Engineer: This site mixes oily and aromatic side chains with polar groups and exposed backbone, so a binder has to displace water without stranding hydrogen-bonding partners. The target is an AAA-ATPase-like domain-containing protein from Bacteroides, possibly just one domain of it, and the binder is a 66-residue, three-helix miniprotein.

Target: MGNETPEATTMVAYLFYDIQNGDMDSALRRLQTFLSTIPYCENTKYEGHYQQLFYVIFSLLNYYVDIEVRTPRGRVDVVLRTKTTLYVMELKLDKTAGEAMEQINLKNYPERFALCGLPVVKVAINFDSERGTIEDWEIEKG

Starting binder: MSRRRRRRARDEALEPVREYLNLPRLRSTVRWLRRSIAASSGADRRLFEILLEAVLDIIEFAEAHQ

Predicted structure:
């Protein structure tokens, strides 16, 4: 147990740097690497697990984060509000990042969120259930 | 690597973000993680345990540098 704690603490610290700089791509690469070091069992094969992971990890960064946010056109998997950006995220399991981005574009994200006055960035993330980590992602401003 | 060297490395990584750490929020996250660990098994539990250890480390750092 103790030998992985310094790595997780360092990962969180560097996530702060990445997000403070508006660099979600680097943050996701770091999460991808971190998750690849964790042994997984059969229960990692559902999307709810990864939503909860994102909630906990981003909550540590003292940013607004919420999951399964209801909008008039559907449910957004994760919303993360930083000082500069509102991230709207869709998570898929064993699909593609492109499929997740299509879902974001079909659903209503940000008309409700436009009232916060921050630019909206769409983040589509696909997880690989066999490896228990992020496979690919797409980030789209606007 | 000695315990002092590992603690120094931790402190160096966290120093640039020290002013953004929120102790009430971190303590709330500890409570959530402990409930989640009690309700989890297998890899889910292991991951939450790793995150709990990290949060406790971050809290220790924040309290030492108030």
């Amino acid at each position: 147990m103790g030998n992985e704690t310094p790595e997780a603490t360092t990962m969180v610290a560097y996530l702060f740097y990445d997000i403070q700089n508006g660099d979600m791509d680097s943050a996701l690469r770091r999460l991808q690497t971190f998750l690849s070091t964790i042994p997984y069992c059969e229960n990692t094969k559902y999307e709810g697990h990864y939503q909860q992971l994102f909630y906990v990890i981003f909550s540590l960064l003292n940013y607004y984060v919420d999951i399964e946010v209801r909008t008039p056109r559907g449910r957004v998997d994760v919303v993360l509000r930083t000082k500069t950006t509102l991230y709207v995220m869709e998570l898929k399991l064993d699909k593609t990042a492109g499929e997740a981005m299509e879902q974001i574009n079909l659903k209503n994200y940000p008309e409700r969120f436009a009232l916060c006055g921050l630019p909206v960035v769409k983040v589509a993330i696909n997880f690989d259930s066999e490896r228990g980590t992020i496979e690919d992602w797409e980030i789209e401003k606007g | 690597m000695s315990r002092r060297r590992r603690r120094r490395a931790r402190d160096e990584a966290l120093e640039p973000v020290r002013e953004y750490l929120n102790l009430p929020r971190l303590r709330s996250t500890v409570r959530w993680l402990r409930r989640s660990i009690a309700a989890s098994s297998g890899a889910d539990r292991r991951l939450f345990e790793i995150l709990l250890e990290a949060v406790l480390d971050i809290i220790e750092f924040a309290e030492a540098h108030q």

Analyst: Every structure and outcome we discuss is a computed prediction, not an experimental measurement.

Engineer: Each candidate is built from the incumbent, the best design so far. L51Q changes a helix 3 leucine that grazes target F34, V56 and I57. Does it weaken or strengthen the predicted grip?

Analyst: It weakens it, so the starting design stays. The candidate cannot be placed on the target with confidence. Light as the leucine's contacts are, a polar amide probably sits poorly among those oily groups.

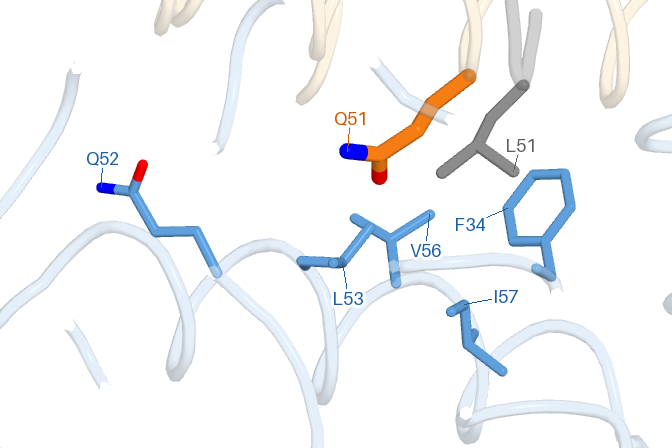
Binder mutation L51Q, with the old side chain gray, the new one orange, and target residues including F34, V56 and I57 blue. Each close-up shows one of several predicted models, with close polar atoms joined by dashes; a bond that most other predictions lack is treated as absent in the text.

Engineer: R6A removes a helix 1 arginine with no lasting target contact. Would swapping the incumbent for this candidate improve predicted binding?

Analyst: No, it is a lateral change, and R6 stays. Alanine brushes target P6, while binder R25 loses its hydrogen bond to target Y63 and binder A43 leaves target Y40, apparently at little cost.

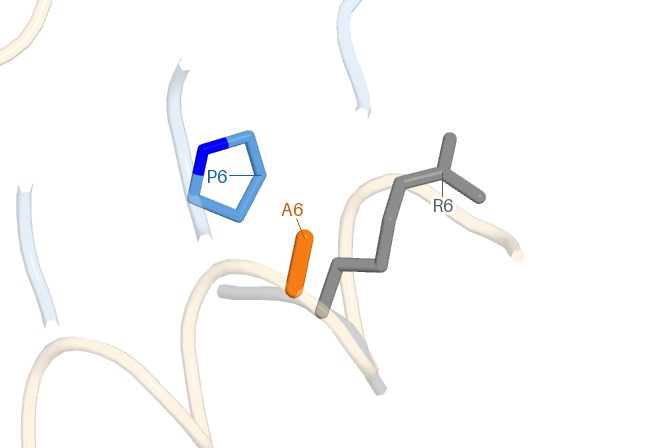
Binder mutation R6A beside target P6.

Engineer: E12R and L14R in helix 1 come with I58N in helix 3. E12 has no regular partner, L14 rests on target T9 and A13, and I58 on target V12. What happens to binding?

Analyst: It is predicted to become far weaker, with no reliable bound arrangement, and all three are dropped. Replacing two hydrophobic contacts with charged or polar groups is a plausible cause, but no single mutation can be blamed.

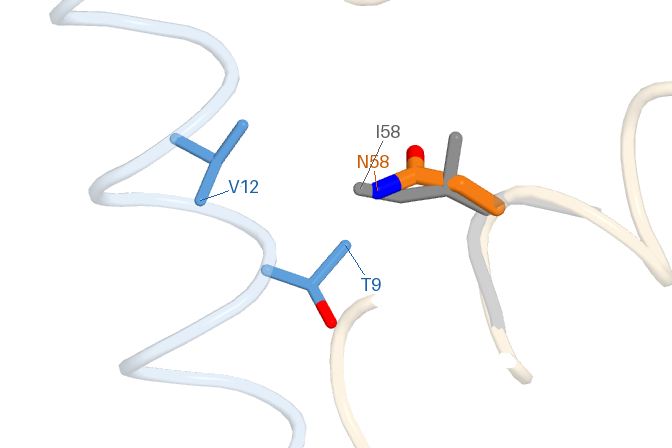
Binder mutation I58N, laid onto the earlier design's pose, near target T9 and V12.

Engineer: A54M enlarges a helix 3 alanine that sits against target A8. Is the modelled grip tighter or looser?

Analyst: Essentially unchanged, so A54 stays. Methionine reaches target A8, T9 and V12, and contacts appear elsewhere, but binder T29 loses target L60 and binder L47 loses target I38. The gains and losses may cancel.

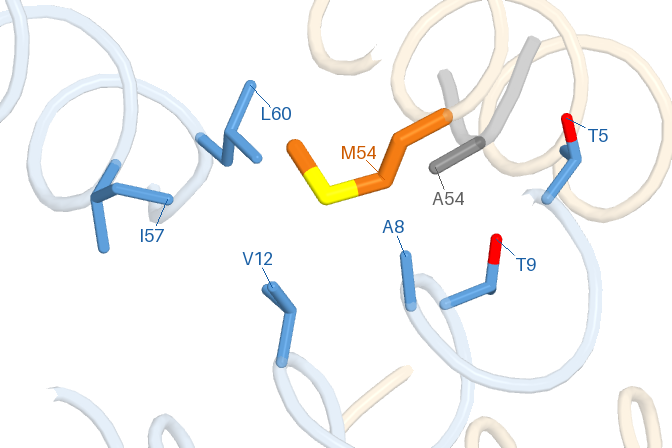
Binder mutation A54M with target A8, T9 and V12.

Engineer: R25K changes a helix 2 arginine that hydrogen-bonds to the backbone of target S59 and Y63. Would it improve on the incumbent?

Analyst: No, it is predicted to be a sideways step, and R25 stays. Lysine keeps the bond to target Y63 and lies against S59, so another long, positive donor seems able to do much the same job.

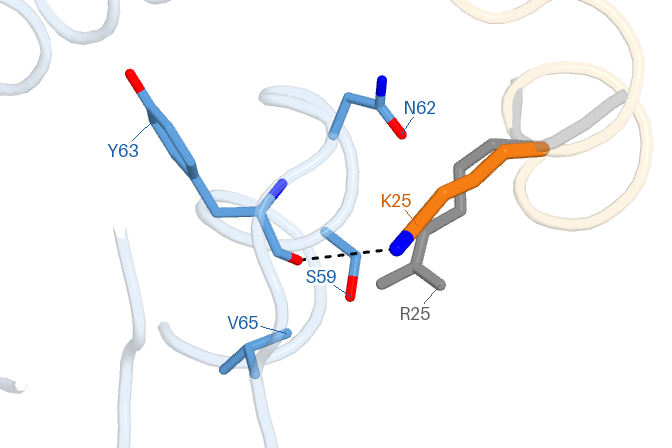
Binder mutation R25K near target S59, N62 and Y63.

Engineer: Consider V17T, N22P and L26P together. V17 in helix 1 meets target F16, loop residue N22 touches and hydrogen-bonds to target N62, and L26 in helix 2 skims target L60. What is the consequence for binding?

Analyst: Predicted binding becomes far weaker, and the incumbent stands. No trustworthy pose emerges. Proline could distort helix 2, the loop loses its side-chain amide, and threonine brings polarity to an aromatic contact, but these possible causes cannot be separated.

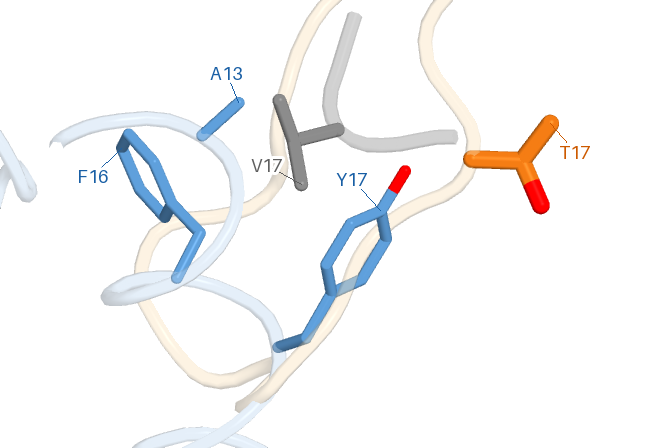
Binder mutation V17T, laid onto the earlier design's pose, near target A13, F16 and Y17.

Engineer: P16K replaces a helix 1 proline lying against target Y17. Does that weaken or strengthen the predicted grip?

Analyst: It strengthens it, and this becomes the incumbent. Lysine lies against both target Y14 and Y17, and binder A13 also reaches target Y14. Its long carbon chain probably suits the aromatic rings, and removing proline may steady the helix.

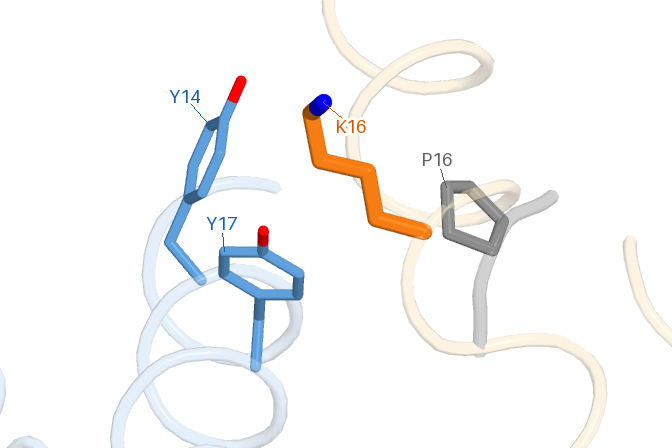
Binder mutation P16K with target Y14 and Y17.

Engineer: V55A trims a helix 3 valine that contacts target L60. Would switching to it be an improvement?

Analyst: No, predicted binding is about level, and V55 stays. Alanine only grazes target L60, which suggests that close packing here contributes little.

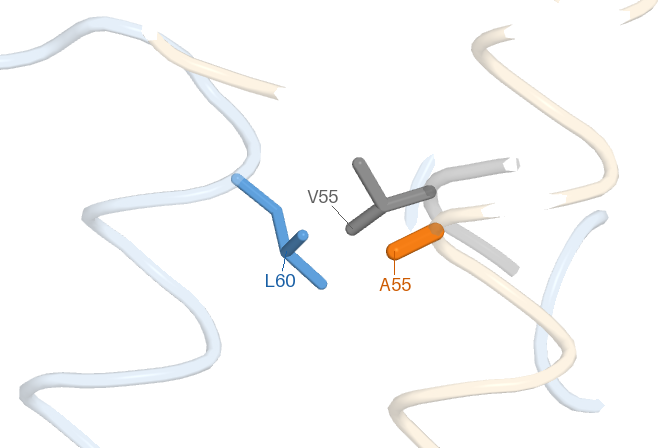
Binder mutation V55A beside target L60.

Engineer: A43V changes an alanine early in helix 3 that rests on target Y40. What does it do to binding?

Analyst: Nothing appreciable in the prediction, so A43 stays. Valine meets target Y40 and C41, and binder L14 picks up target T9. The extra bulk beside this target loop seems tolerated without being useful.

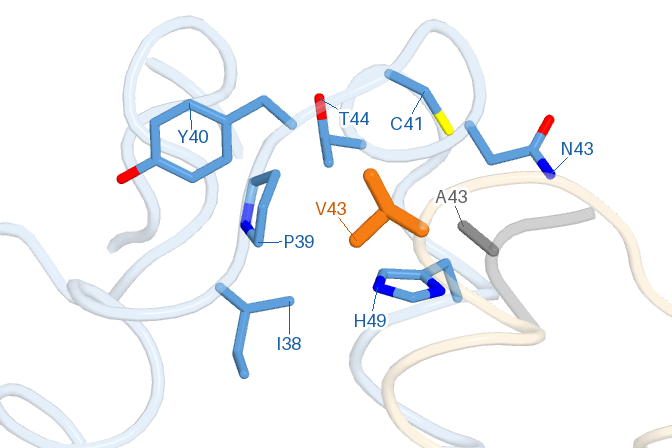
Binder mutation A43V with target residues including Y40 and C41.

Engineer: Take A13R, L14Y and L26S. In helix 1, binder A13 contacts target Y14 and binder L14 contacts target A13, while L26 in helix 2 has no steady partner. Does the modelled grip tighten or loosen?

Analyst: It loosens, and none is kept. The binder shifts, with R13 on target Y14, its own Y14 on target T9, and S26 brushing target L60. New contacts form around target V56 and L60, but binder R10 and D57 lose target T9, and binder V17 loses target Y17. Bulkier helix 1 residues may force the move, though the mutations are not separated.

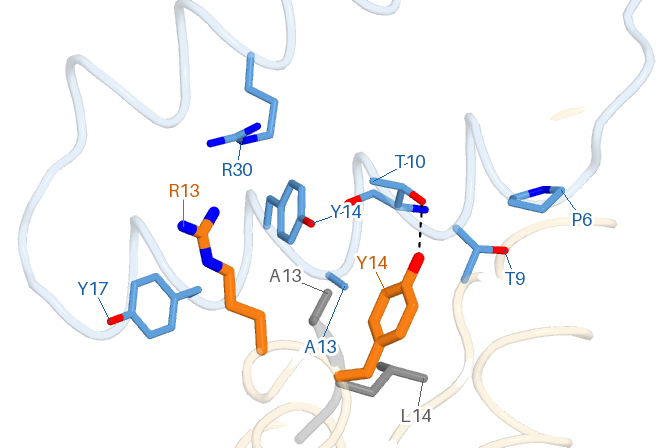
Binder mutations L14Y and A13R near target T9, A13 and Y14.

Engineer: F48Y adds a hydroxyl to a helix 3 ring that sits against target V56. Would it beat the incumbent?

Analyst: No, the predictions put them level, and F48 stays. Tyrosine makes only glancing contact with target Q52. The contacts do not explain why leaving target V56 costs so little.

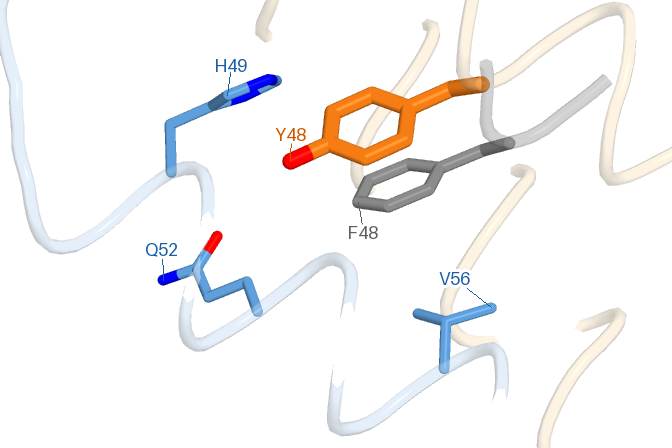
Binder mutation F48Y with target H49, Q52 and V56.

Engineer: W32M replaces a helix 2 tryptophan lying on target Y55 and V56. What follows for binding?

Analyst: It is predicted to become stronger, so M32 joins K16 in the incumbent. Methionine contacts target V56 and S59, and its flexible chain may fit this helical surface better than a rigid ring. Helix 1 also gains contacts with target E7, T9 and T10 while losing one with target A13, so the benefit need not be purely local.

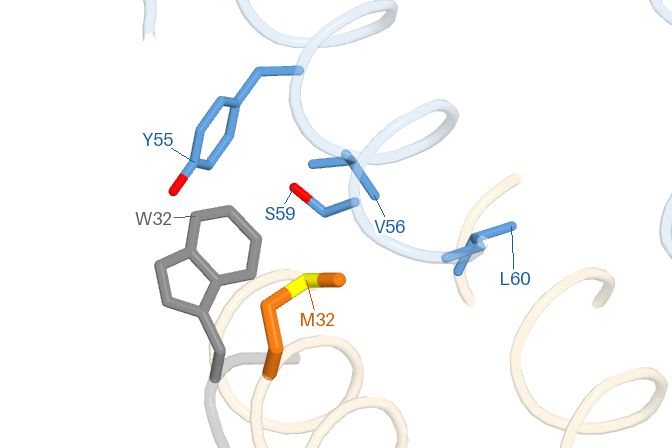
Binder mutation W32M with target Y55, V56 and S59.

Engineer: L47I alters a helix 3 leucine nestled among target F34, L35, I38 and L53. Is the predicted grip weaker or stronger?

Analyst: Neither, and the incumbent stands. Isoleucine keeps those partners except L35, while binder I50 gains target F34. This hydrophobic patch appears to accept either branching pattern.

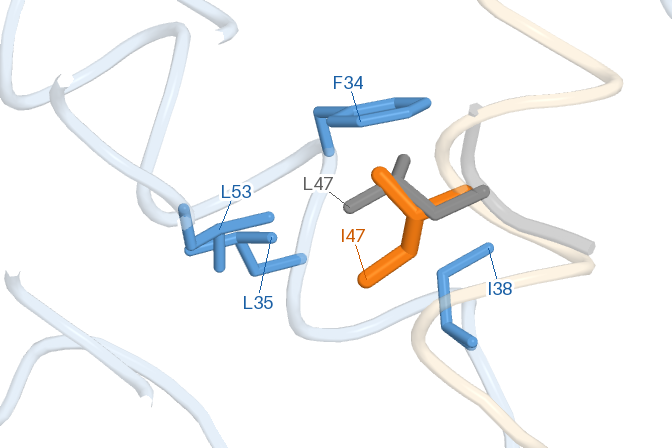
Binder mutation L47I among target F34, L35, I38 and L53.

Engineer: R3A removes a helix 1 arginine that just reaches target N3. Would that swap improve matters?

Analyst: No, computed binding is about the same, and R3 stays. Alanine has no persistent target contact, and there was probably little to lose.

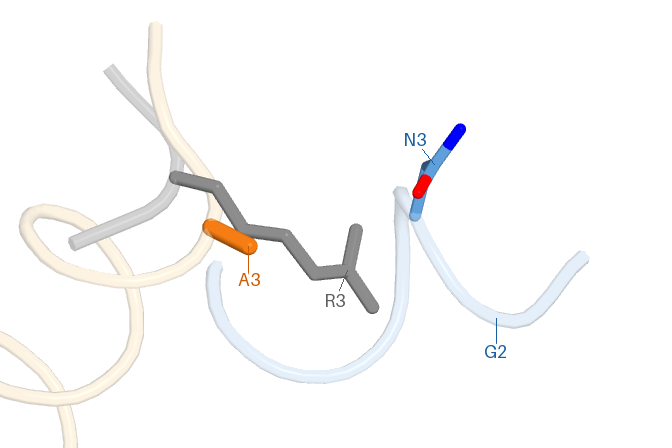
Binder mutation R3A near target G2 and N3.

Engineer: R6A comes up on the present incumbent, where this helix 1 arginine touches target N3 and E7, with a hydrogen bond to the first and a salt bridge to the second. What is the effect on binding?

Analyst: Essentially none is predicted, so R6 stays. Alanine skims target P6, E7 and T10, and binder R7 gains target P6. Exposed polar pairs compete with water, which may explain why these are dispensable.

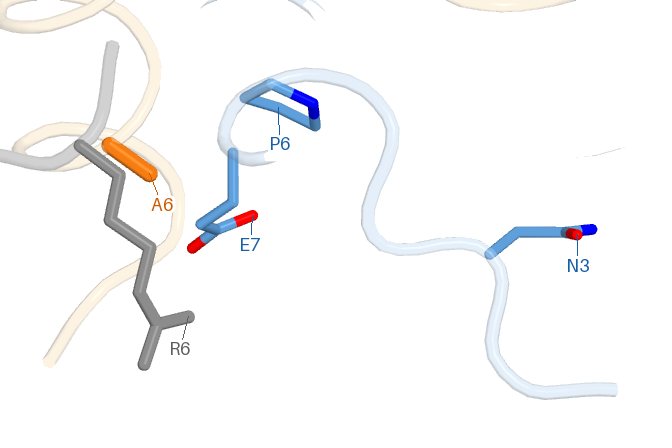
Binder mutation R6A with target N3, P6 and E7.

Engineer: T29N changes a helix 2 threonine resting on target L60. Does it weaken or strengthen the modelled grip?

Analyst: Neither, and T29 stays. Asparagine keeps that contact and hydrogen-bonds to the backbone of target S59 and L60. The new bonds may only repay the cost of stripping water from the amide.

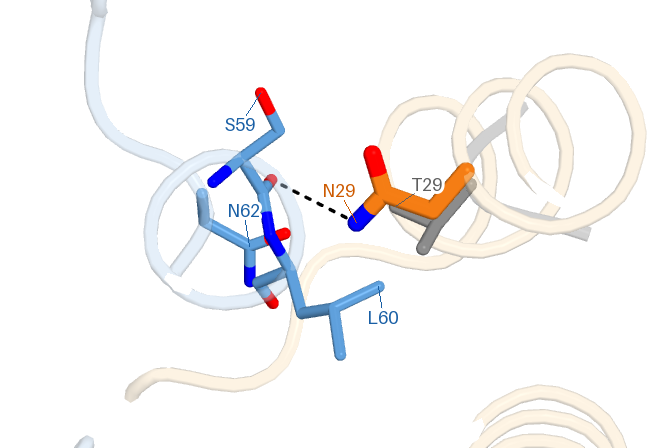
Binder mutation T29N near target S59, L60 and N62.

Engineer: S36I, L47I and A54V come together. S36 in helix 2 grazes target V56. In helix 3, L47 contacts target F34, L35, I38 and L53, and A54 contacts target A8 and T9. Would this candidate improve on the incumbent?

Analyst: Yes, it is a predicted improvement, and all three carry forward. I36 meets target Q52, I47 keeps target I38 and L53, and V54 spans target A8, T9 and V12. Added nonpolar surface may help, but no one mutation earns the credit: L47I alone is neutral, and methionine at binder position 54 reaches the same partners in the starting design without benefit.

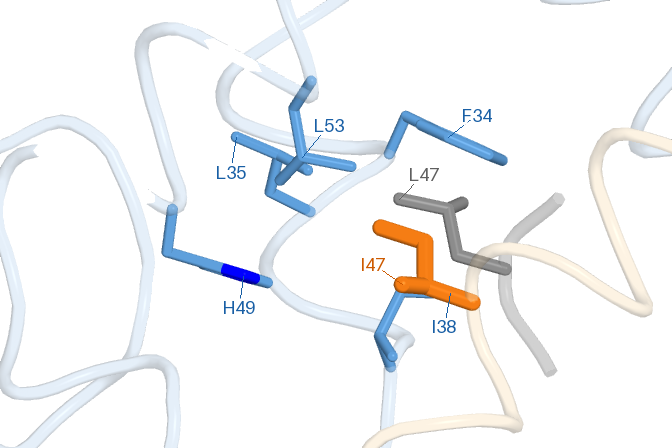
Binder mutation L47I from the combined candidate, with target F34, L35, I38 and L53.

Engineer: M1L changes the binder's first residue, which lies outside the helices and has no stable target contact. What consequence does it have for binding?

Analyst: None of note in the prediction, so M1 stays. Leucine also finds no lasting partner, as one might expect at a free end. Binder I47 gains target F34 with no evident benefit.

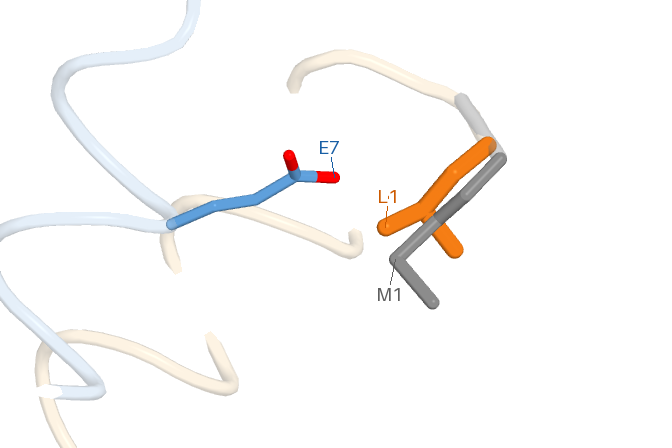
Binder mutation M1L with target E7.

Engineer: A43S adds a hydroxyl to the helix 3 alanine that now rests on target C41. Does the predicted grip loosen or tighten?

Analyst: It is essentially unchanged, and A43 stays. Serine only brushes target Y40 and C41. With valine also neutral, this position seems indifferent among these small side chains.

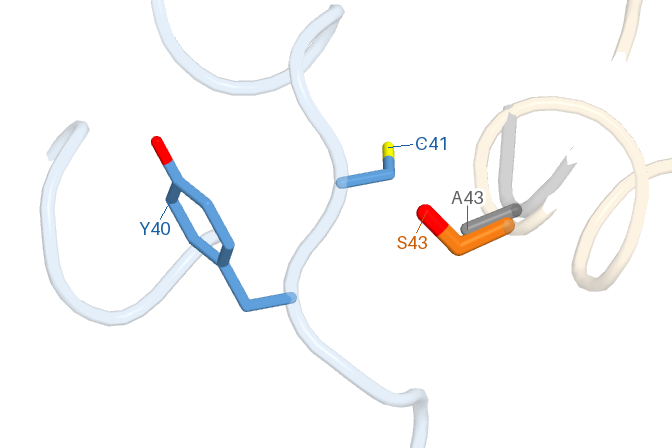
Binder mutation A43S beside target Y40 and C41.

Engineer: Which design is best overall?

Analyst: The one carrying P16K, W32M, S36I, L47I and A54V. It is predicted to bind far better than the starting design, with a confidently modelled interface.

Final binder: MSRRRRRRARDEALEKVREYLNLPRLRSTVRMLRRIIAASSGADRRIFEILLEVVLDIIEFAEAHQ

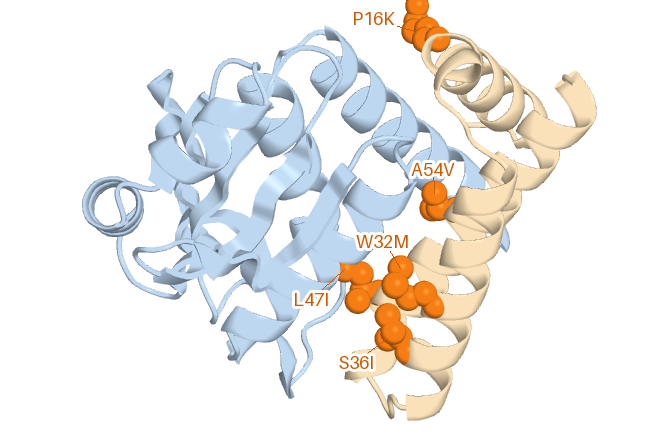
The whole final complex, with the target pale blue, the binder pale orange, and side chains that differ from the start as orange spheres.

Engineer: What does this target want from a binder?

Analyst: The predictions favor a hydrophobic center with well-fitted side chains. On helix 3, binder I47, F48, I50 and L51 cover target F34, I38, L53 and I57, while binder V54 meets target A8, T9 and V12. On helix 2, binder M32 and L33 cover target V56, with methionine preferred to tryptophan. Branched nonpolar residues at binder positions 36, 47 and 54 are favored as a set.

On helix 1, they favor lysine over proline at position 16, against target Y14 and Y17, with aliphatic residues retained at binder positions 14 and 17. Polar groups line the edge: binder N22 bonds to target N62, and either arginine or lysine at binder position 25 reaches the target backbone.

They argue against a polar amide at binder position 51. Less specifically, because those mutations come in groups, they warn against polarity at positions 14, 17 and 58, bulk at 13 and 14, and prolines at 22 and 26. An extra contact or hydrogen bond does not by itself promise stronger predicted binding.